Side-chain replacements in a minibinder against a NIPSNAP domain

A loop tryptophan stands out at this site on a NIPSNAP domain-containing protein from unclassified Chloroflexota, alongside a hydrophobic patch built around two strand phenylalanines. The binder is a helical miniprotein of 93 residues. All structures and outcomes here are computed, and none is measured.

Target sequence: MRFIQEFGYTVKVGQEEAHQKWVIENDQALRDAAPPGSKYLGTFTVVYSSEKNAGGYKFLMEMDSYGAMDAGAAAMKDPNNPWQKLLLESSKFIDTSWSVPWSNGLLKDAVDASIWDPKT

Starting binder: SAEEMVAVMREIAAENLDEVIALVRRLGKENGEDEEEVDEVEQLLRDLRDGKLDDEKAQEVASKLLDMLFYLMMFGGDETASNILDSKRDVLS

Co-folded model of the target and the binder:
Amino acid sequence: MRFIQEFGYTVKVGQEEAHQKWVIENDQALRDAAPPGSKYLGTFTVVYSSEKNAGGYKFLMEMDSYGAMDAGAAAMKDPNNPWQKLLLESSKFIDTSWSVPWSNGLLKDAVDASIWDPKT
Amino acid sequence: SAEEMVAVMREIAAENLDEVIALVRRLGKENGEDEEEVDEVEQLLRDLRDGKLDDEKAQEVASKLLDMLFYLMMFGGDETASNILDSKRDVLS
Repeated sequence: MRFIQEFGYTVKVGQEEAHQKWVIENDQALRDAAPPGSKYLGTFTVVYSSEKNAGGYKFLMEMDSYGAMDAGAAAMKDPNNPWQKLLLESSKFIDTSWSVPWSNGLLKDAVDASIWDPKT
Repeated sequence: SAEEMVAVMREIAAENLDEVIALVRRLGKENGEDEEEVDEVEQLLRDLRDGKLDDEKAQEVASKLLDMLFYLMMFGGDETASNILDSKRDVLS
């Protein structure tokens, strides 16, 4: 079952160039370090959106199951994990003010069965 | 649905208020927010818990809390945020 995880965020004022440089320099490392069951698709700028809370950037992951988040959480608990290091570094650019736009979305491939289906 | 998300986030606020407030205060300190701004957010979380927000405001506050907890889990490695979100996985399934 295929999922896309979207995280939309705003970069801190004055950090936009440094953030873009960091993303360029670490794009391959993010692809290499993605936790088991997950794939880093990239960090995207929002060129246009009708969403009120779209933010300026989207961090995208592909996951092969809903449970793939457990591997991500485990990686973030391991101080020797390169994924933890990369995400902690990236977080320094993110504006975490309550007032700025944030977004979070989990998309399921529509060809797959619903995760809400009752057990048979 | 938006109503289901608000209900789950109200439960989170009711069950974990002290921890959620501590996380909000930590993020506010990191962003240089003053005490008044942080106190206002704290009051919004209490009002969400207590059902004192109209539907539109409740959805706004609940969505922000969800985004903040997800950020802390995903990018911050915060064990408290991770455990809070995990506790509601069964409710959604």

The first variant combines G76Q in helix 3 with D90V in helix 4. Gly76 grazes target Met76 and Leu88, while Asp90 has no lasting target contact. Predicted affinity increases, and this becomes the current lead. Gln76 adds only a light touch on target Ser91 and Val90 finds no steady partner, so the contacts leave the gain unexplained.

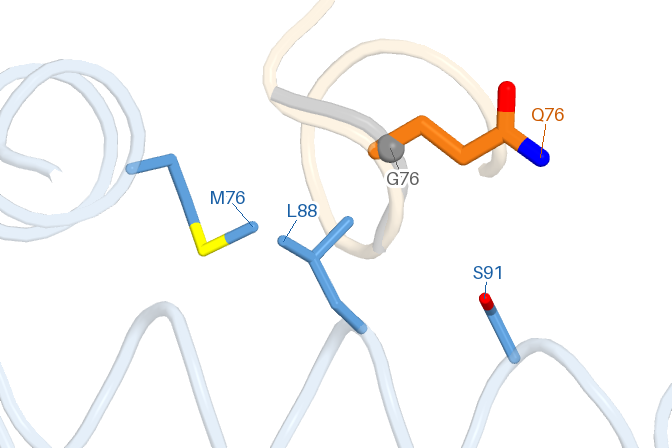
G76Q is shown with the old side chain in gray, the new one in orange, and target Met76, Leu88 and Ser91 in blue. Dashes in these pictures mark polar contacts in a single prediction; only those that persist from model to model count as bonds in the text.

Next come E33D and F75D. Glu33, in a loop, rests against target Ser97 and hydrogen-bonds to the Trp98 backbone; Phe75, in helix 3, covers target Phe7, Phe59, Leu87 and Ile94. The variant scores below the current lead. Both aspartates merely brush the target, and placing a charge on the hydrophobic patch is probably the larger cost.

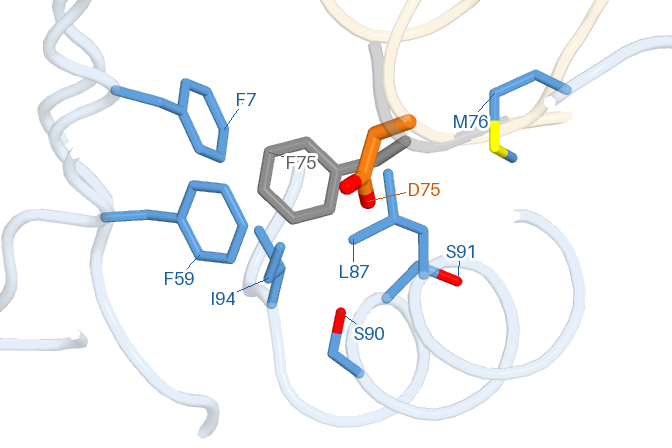
F75D is shown with target Phe7, Phe59, Leu87 and Ile94.

E79D shortens a helix 4 glutamate that skims target Lys77. Predicted affinity is about unchanged, and the current lead stays. Asp79 keeps the charge and the faint contact, suggesting that length matters little here.

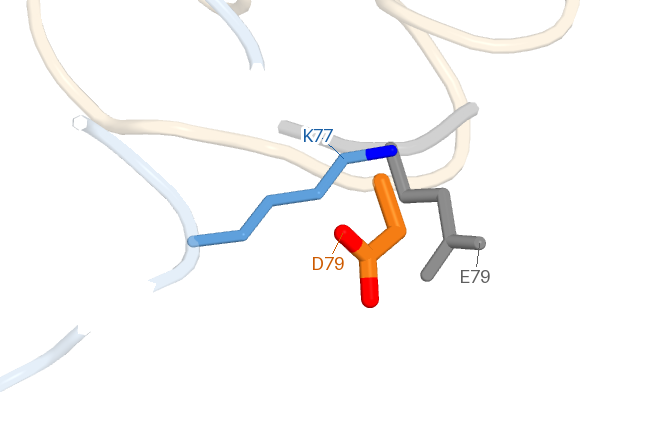
E79D appears beside target Lys77.

K64I and L66A both alter helix 3. Lys64 hydrogen-bonds to the backbone of target Trp98 and Val100 and lies against Trp98 and Trp102; Leu66 just reaches target Asn104. The pair scores level with the current lead and is not kept. Ile64 retains only the Trp98 packing, and Ala66 has no steady contact. Binder Leu45 now meets that tryptophan too, so nonpolar contact may offset the lost hydrogen bonds.

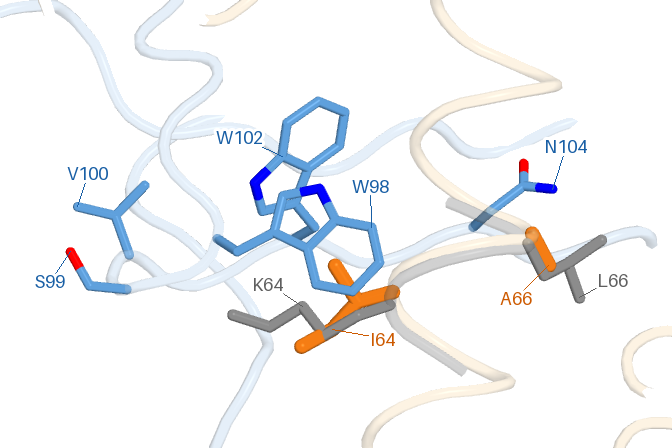
K64I and L66A are drawn with target Trp98, Val100, Trp102 and Asn104.

K64E reverses the charge of that backbone-bonding lysine, while F75Y adds a hydroxyl to the ring on the hydrophobic patch. This variant is predicted to bind more weakly. Glu64 loses the hydrogen bonds, as a carboxylate cannot donate to backbone carbonyls, and Tyr75 loses target Leu87. Either replacement could be responsible.

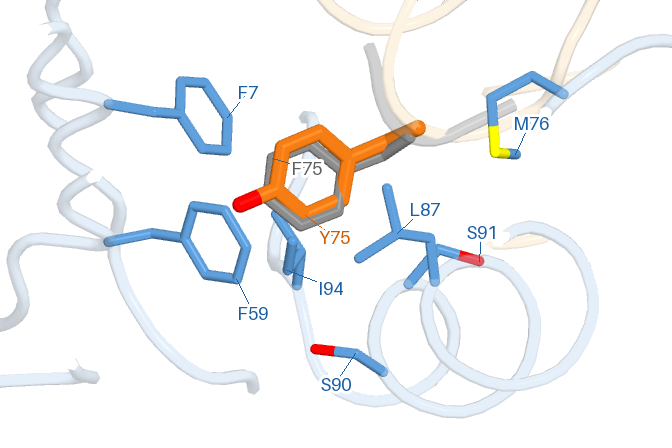
F75Y is shown among target Phe7, Phe59, Leu87 and Ile94.

E33D, at the loop position touching target Ser97 and Trp98, is now paired with Y71F in helix 3. Tyr71 sits against target Phe7, Ser91, Ile94, Thr96 and Trp102. The result is a better predicted binder, and both replacements carry forward. Phe71 keeps all those neighbors, whereas Asp33 gives up the backbone hydrogen bond and lies near the like charge of target Asp95. Removing a hydroxyl from largely nonpolar surroundings is a plausible benefit, though neither replacement is tested alone.

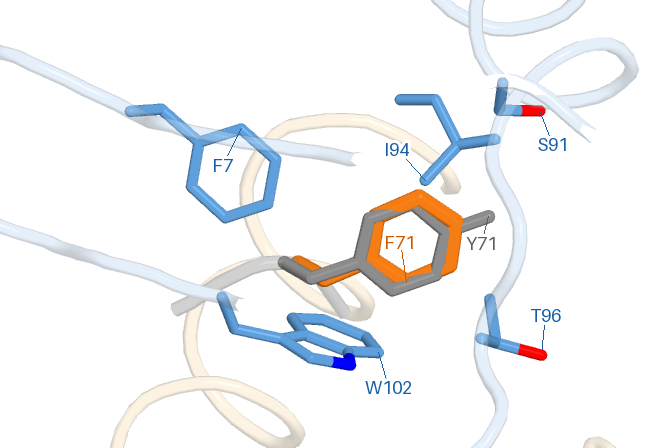
Y71F is drawn with target Phe7, Ser91, Ile94, Thr96 and Trp102.

I12V trims a helix 1 residue with no persistent target contact. The variant is predicted to bind more tightly and becomes the current lead. Val12 also stays off the target, but binder Arg89 gains contact with target Pro118 and a hydrogen bond to the Lys119 backbone, and binder Ser93 meets target Tyr66. A small shift in the binder's helix packing may be the cause.

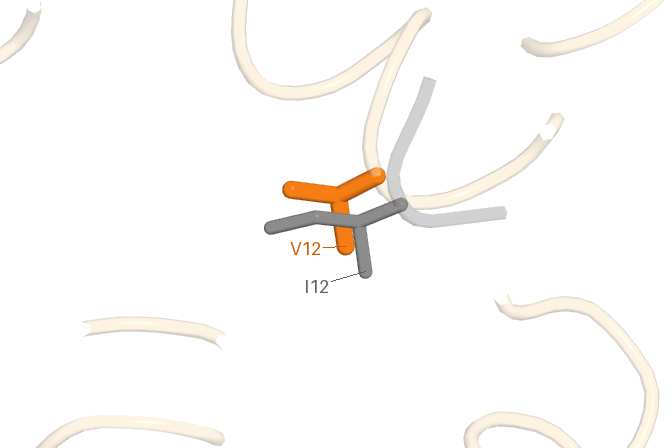
I12V is shown with no target residue near enough to draw.

N31Y replaces a helix 1 asparagine that hydrogen-bonds to target Asp95 and the Thr96 backbone. Predicted affinity decreases sharply. Tyr31 still bonds to Asp95 and reaches target Lys12 and Ser97, but lacks the backbone bond, and binder Leu45 and Arg89 lose contacts. The ring may be too bulky to let the binder seat as before.

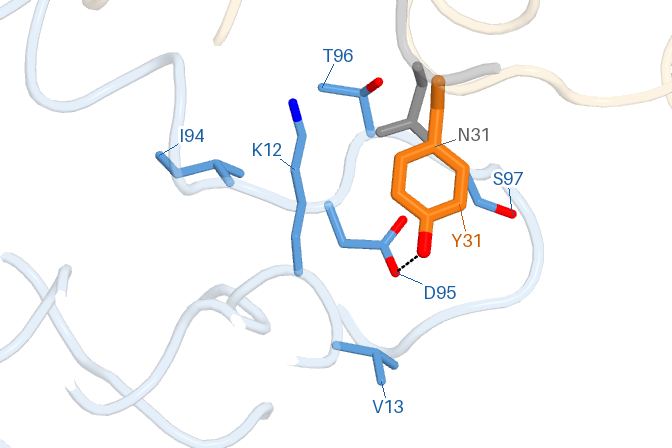
N31Y appears with target Lys12, Asp95, Thr96 and Ser97.

L65K and F71V come together in helix 3, where Leu65 grazes target Trp98 and Phe71 occupies the pocket around target Phe7. The variant scores far below the current lead. Val71 reaches only target Phe7 and Trp102, Lys65 remains marginal, and binder Asn31 and Lys64 each lose a bond to the target backbone. An underfilled pocket, the new charge or both may be to blame.

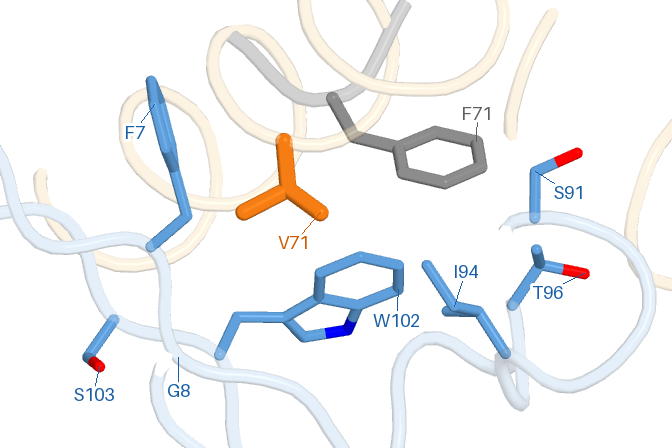
F71V is shown with target Phe7, Ser91, Ile94, Thr96 and Trp102.

V61A in helix 3 and S82D in helix 4 change residues that lightly touch target Trp98 and Ala73, respectively. This is a poorer predicted binder, even though Asp82 forms a salt bridge with target Lys77. Binder Arg89 loses its bond to the target Lys119 backbone, and the smaller Ala61 may loosen the binder's own packing.

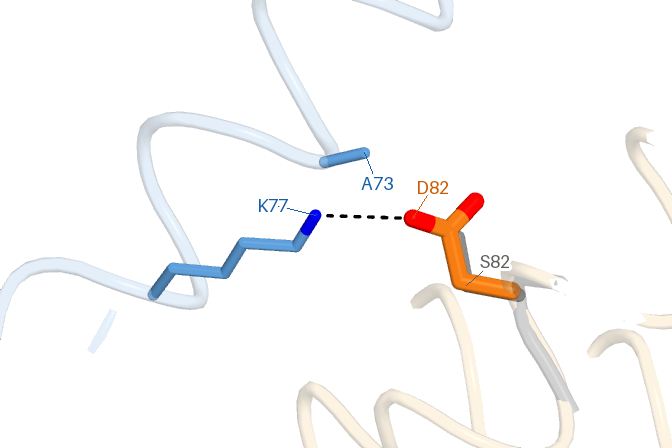
S82D is drawn beside target Ala73 and Lys77.

F71M puts a flexible nonpolar chain in place of the ring in the target's Phe7 pocket. Predicted affinity holds roughly steady, and Phe71 is retained. Met71 contacts only target Phe7 and Trp102, just as valine does, so that shorter contact list cannot by itself explain the valine variant's result. Hydrophobic bulk seems to matter more than aromaticity.

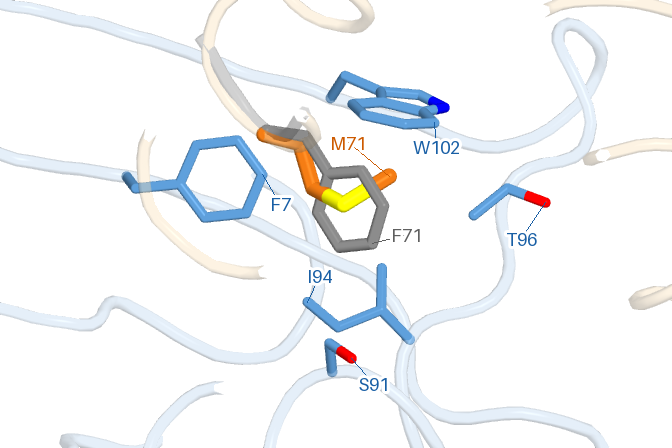
F71M appears among target Phe7, Ser91, Ile94, Thr96 and Trp102.

K64L removes the lysine bonded to the target's Trp98 loop, and L92F enlarges a helix 4 residue with no steady target partner. Predicted affinity decreases. Leu64 lies against target Trp98 and Trp102 without hydrogen bonds, and Phe92 remains unengaged. Since the isoleucine variant tolerates losing those bonds, leucine's shape or an indirect effect of Phe92 may contribute.

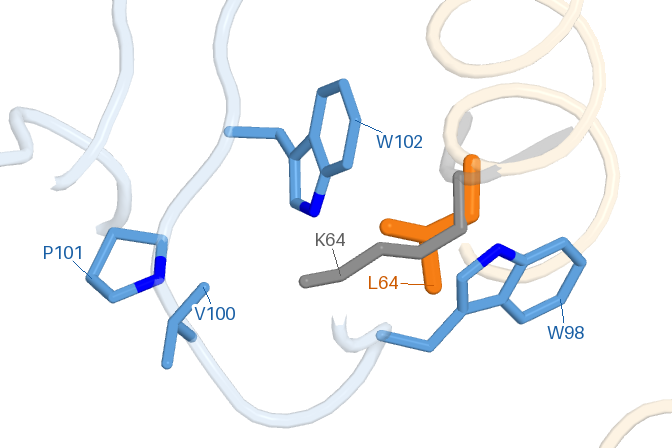
K64L is shown with target Trp98, Val100, Pro101 and Trp102.

F71H swaps the phenyl ring in the target's Phe7 pocket for an imidazole. The variant is predicted to bind far more weakly. His71 keeps every neighbor except target Ser91, which suggests the cost lies in burying polar ring nitrogens. Binder Leu45 and Arg89 also lose contacts.

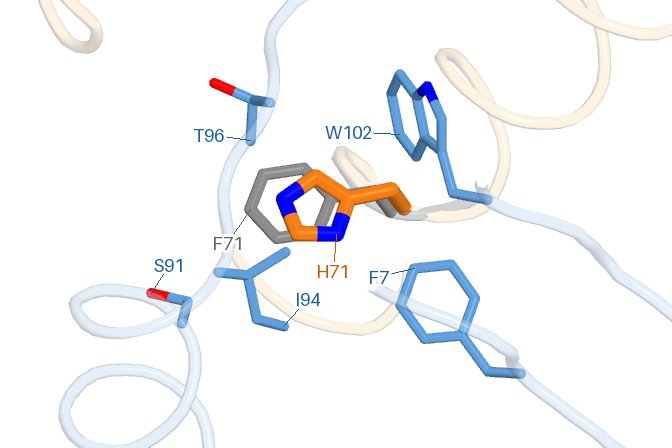
F71H is drawn with target Phe7, Ser91, Ile94, Thr96 and Trp102.

V41L and L45D change two helix 2 residues that rest against target Trp98. The result is a much poorer predicted binder. Leu41 maintains its contact, but Asp45 hardly reaches the ring, and binder Arg89 loses its bonds to the target backbone. A carboxylate probably suits this nonpolar cradle badly, although crowding by Leu41 cannot be excluded.

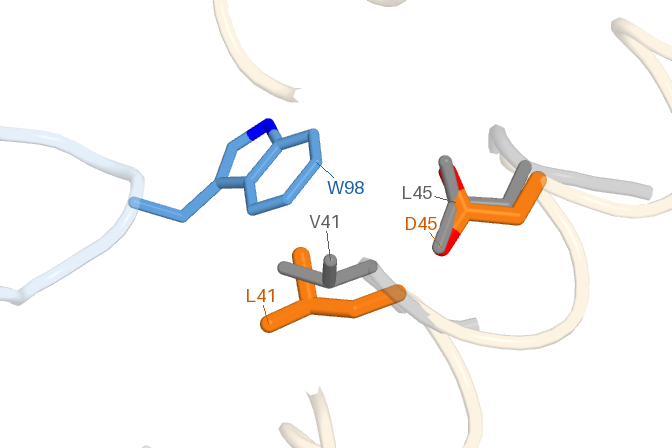
V41L and L45D are shown beside target Trp98.

N31M comes with E37Q in helix 2. Asn31 hydrogen-bonds to target Asp95 and Thr96, and Glu37 to target Ser97. The pair scores below the current lead. Met31 spreads over target Lys12 and Asp95 through Ser97 without hydrogen bonding, and Gln37 has no lasting contact. Broader packing apparently does not repay the lost polar interactions.

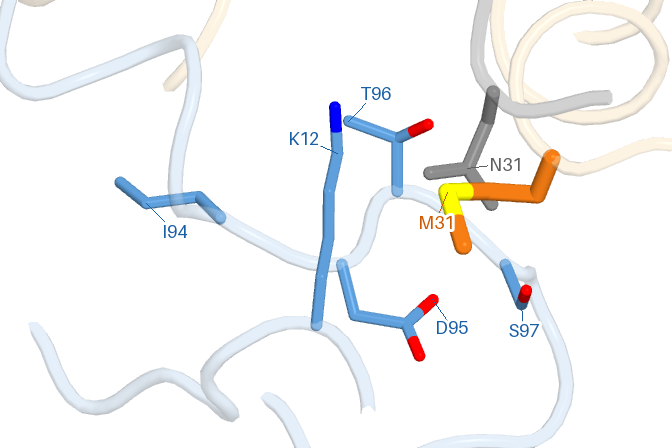
N31M appears with target Lys12, Asp95, Thr96 and Ser97.

D33H replaces the loop aspartate lying against target Ser97. Weaker binding is predicted. His33 keeps that contact, but binder Asn31 trades its bonds to target Asp95 and the Thr96 backbone for one to the Thr96 side chain. The ring may disturb the asparagine's geometry.

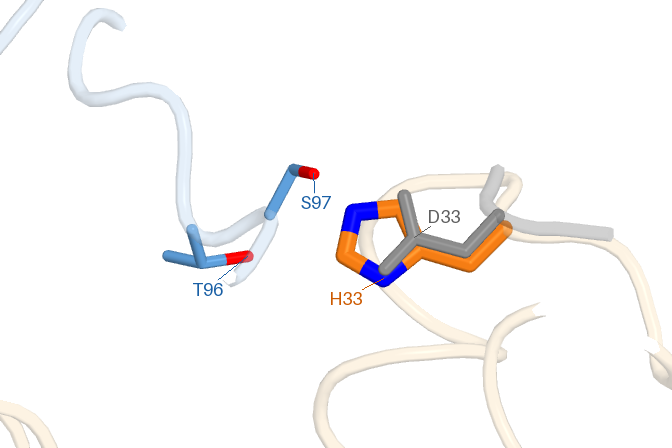
D33H is drawn beside target Thr96 and Ser97.

The best design carries I12V, E33D, Y71F, G76Q and D90V. It scores far above the starting binder, and its interface is modelled with confidence.

Final binder: SAEEMVAVMREVAAENLDEVIALVRRLGKENGDDEEEVDEVEQLLRDLRDGKLDDEKAQEVASKLLDMLFFLMMFQGDETASNILDSKRVVLS

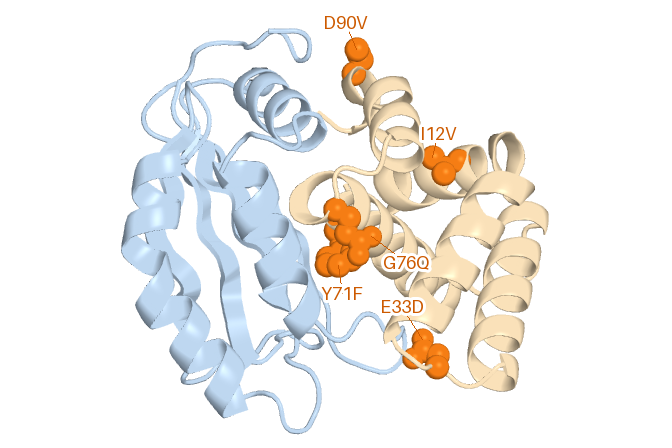
The final complex shows the target in pale blue and the binder in pale orange, with side chains that differ from the start as orange spheres.

The predictions favor large nonpolar side chains on the patch around target Phe7, Phe59 and Ile94: phenylalanine or methionine at binder position 71, and phenylalanine at 75. Around target Trp98 they favor a hydrophobic cradle of binder Val41, Leu45 and Met68. Binder Lys64 adds hydrogen bonds to the target backbone there, though isoleucine is tolerated alongside L66A.

Along target Asp95 to Ser97, the preference is for polar binder residues: a compact, hydrogen-bonding Asn31, with Asp33 and Glu37 nearby. Binder Arg89 pairs with target Asp70 and bonds to the backbone of target Pro118 and Lys119, and several poorer variants lose that last bond. The predictions argue against histidine at binder position 71 and bulky rings at 31 or 33. From paired replacements, and so less firmly, they also disfavor a small side chain at 71 and acidic residues at 45, 64 or 75.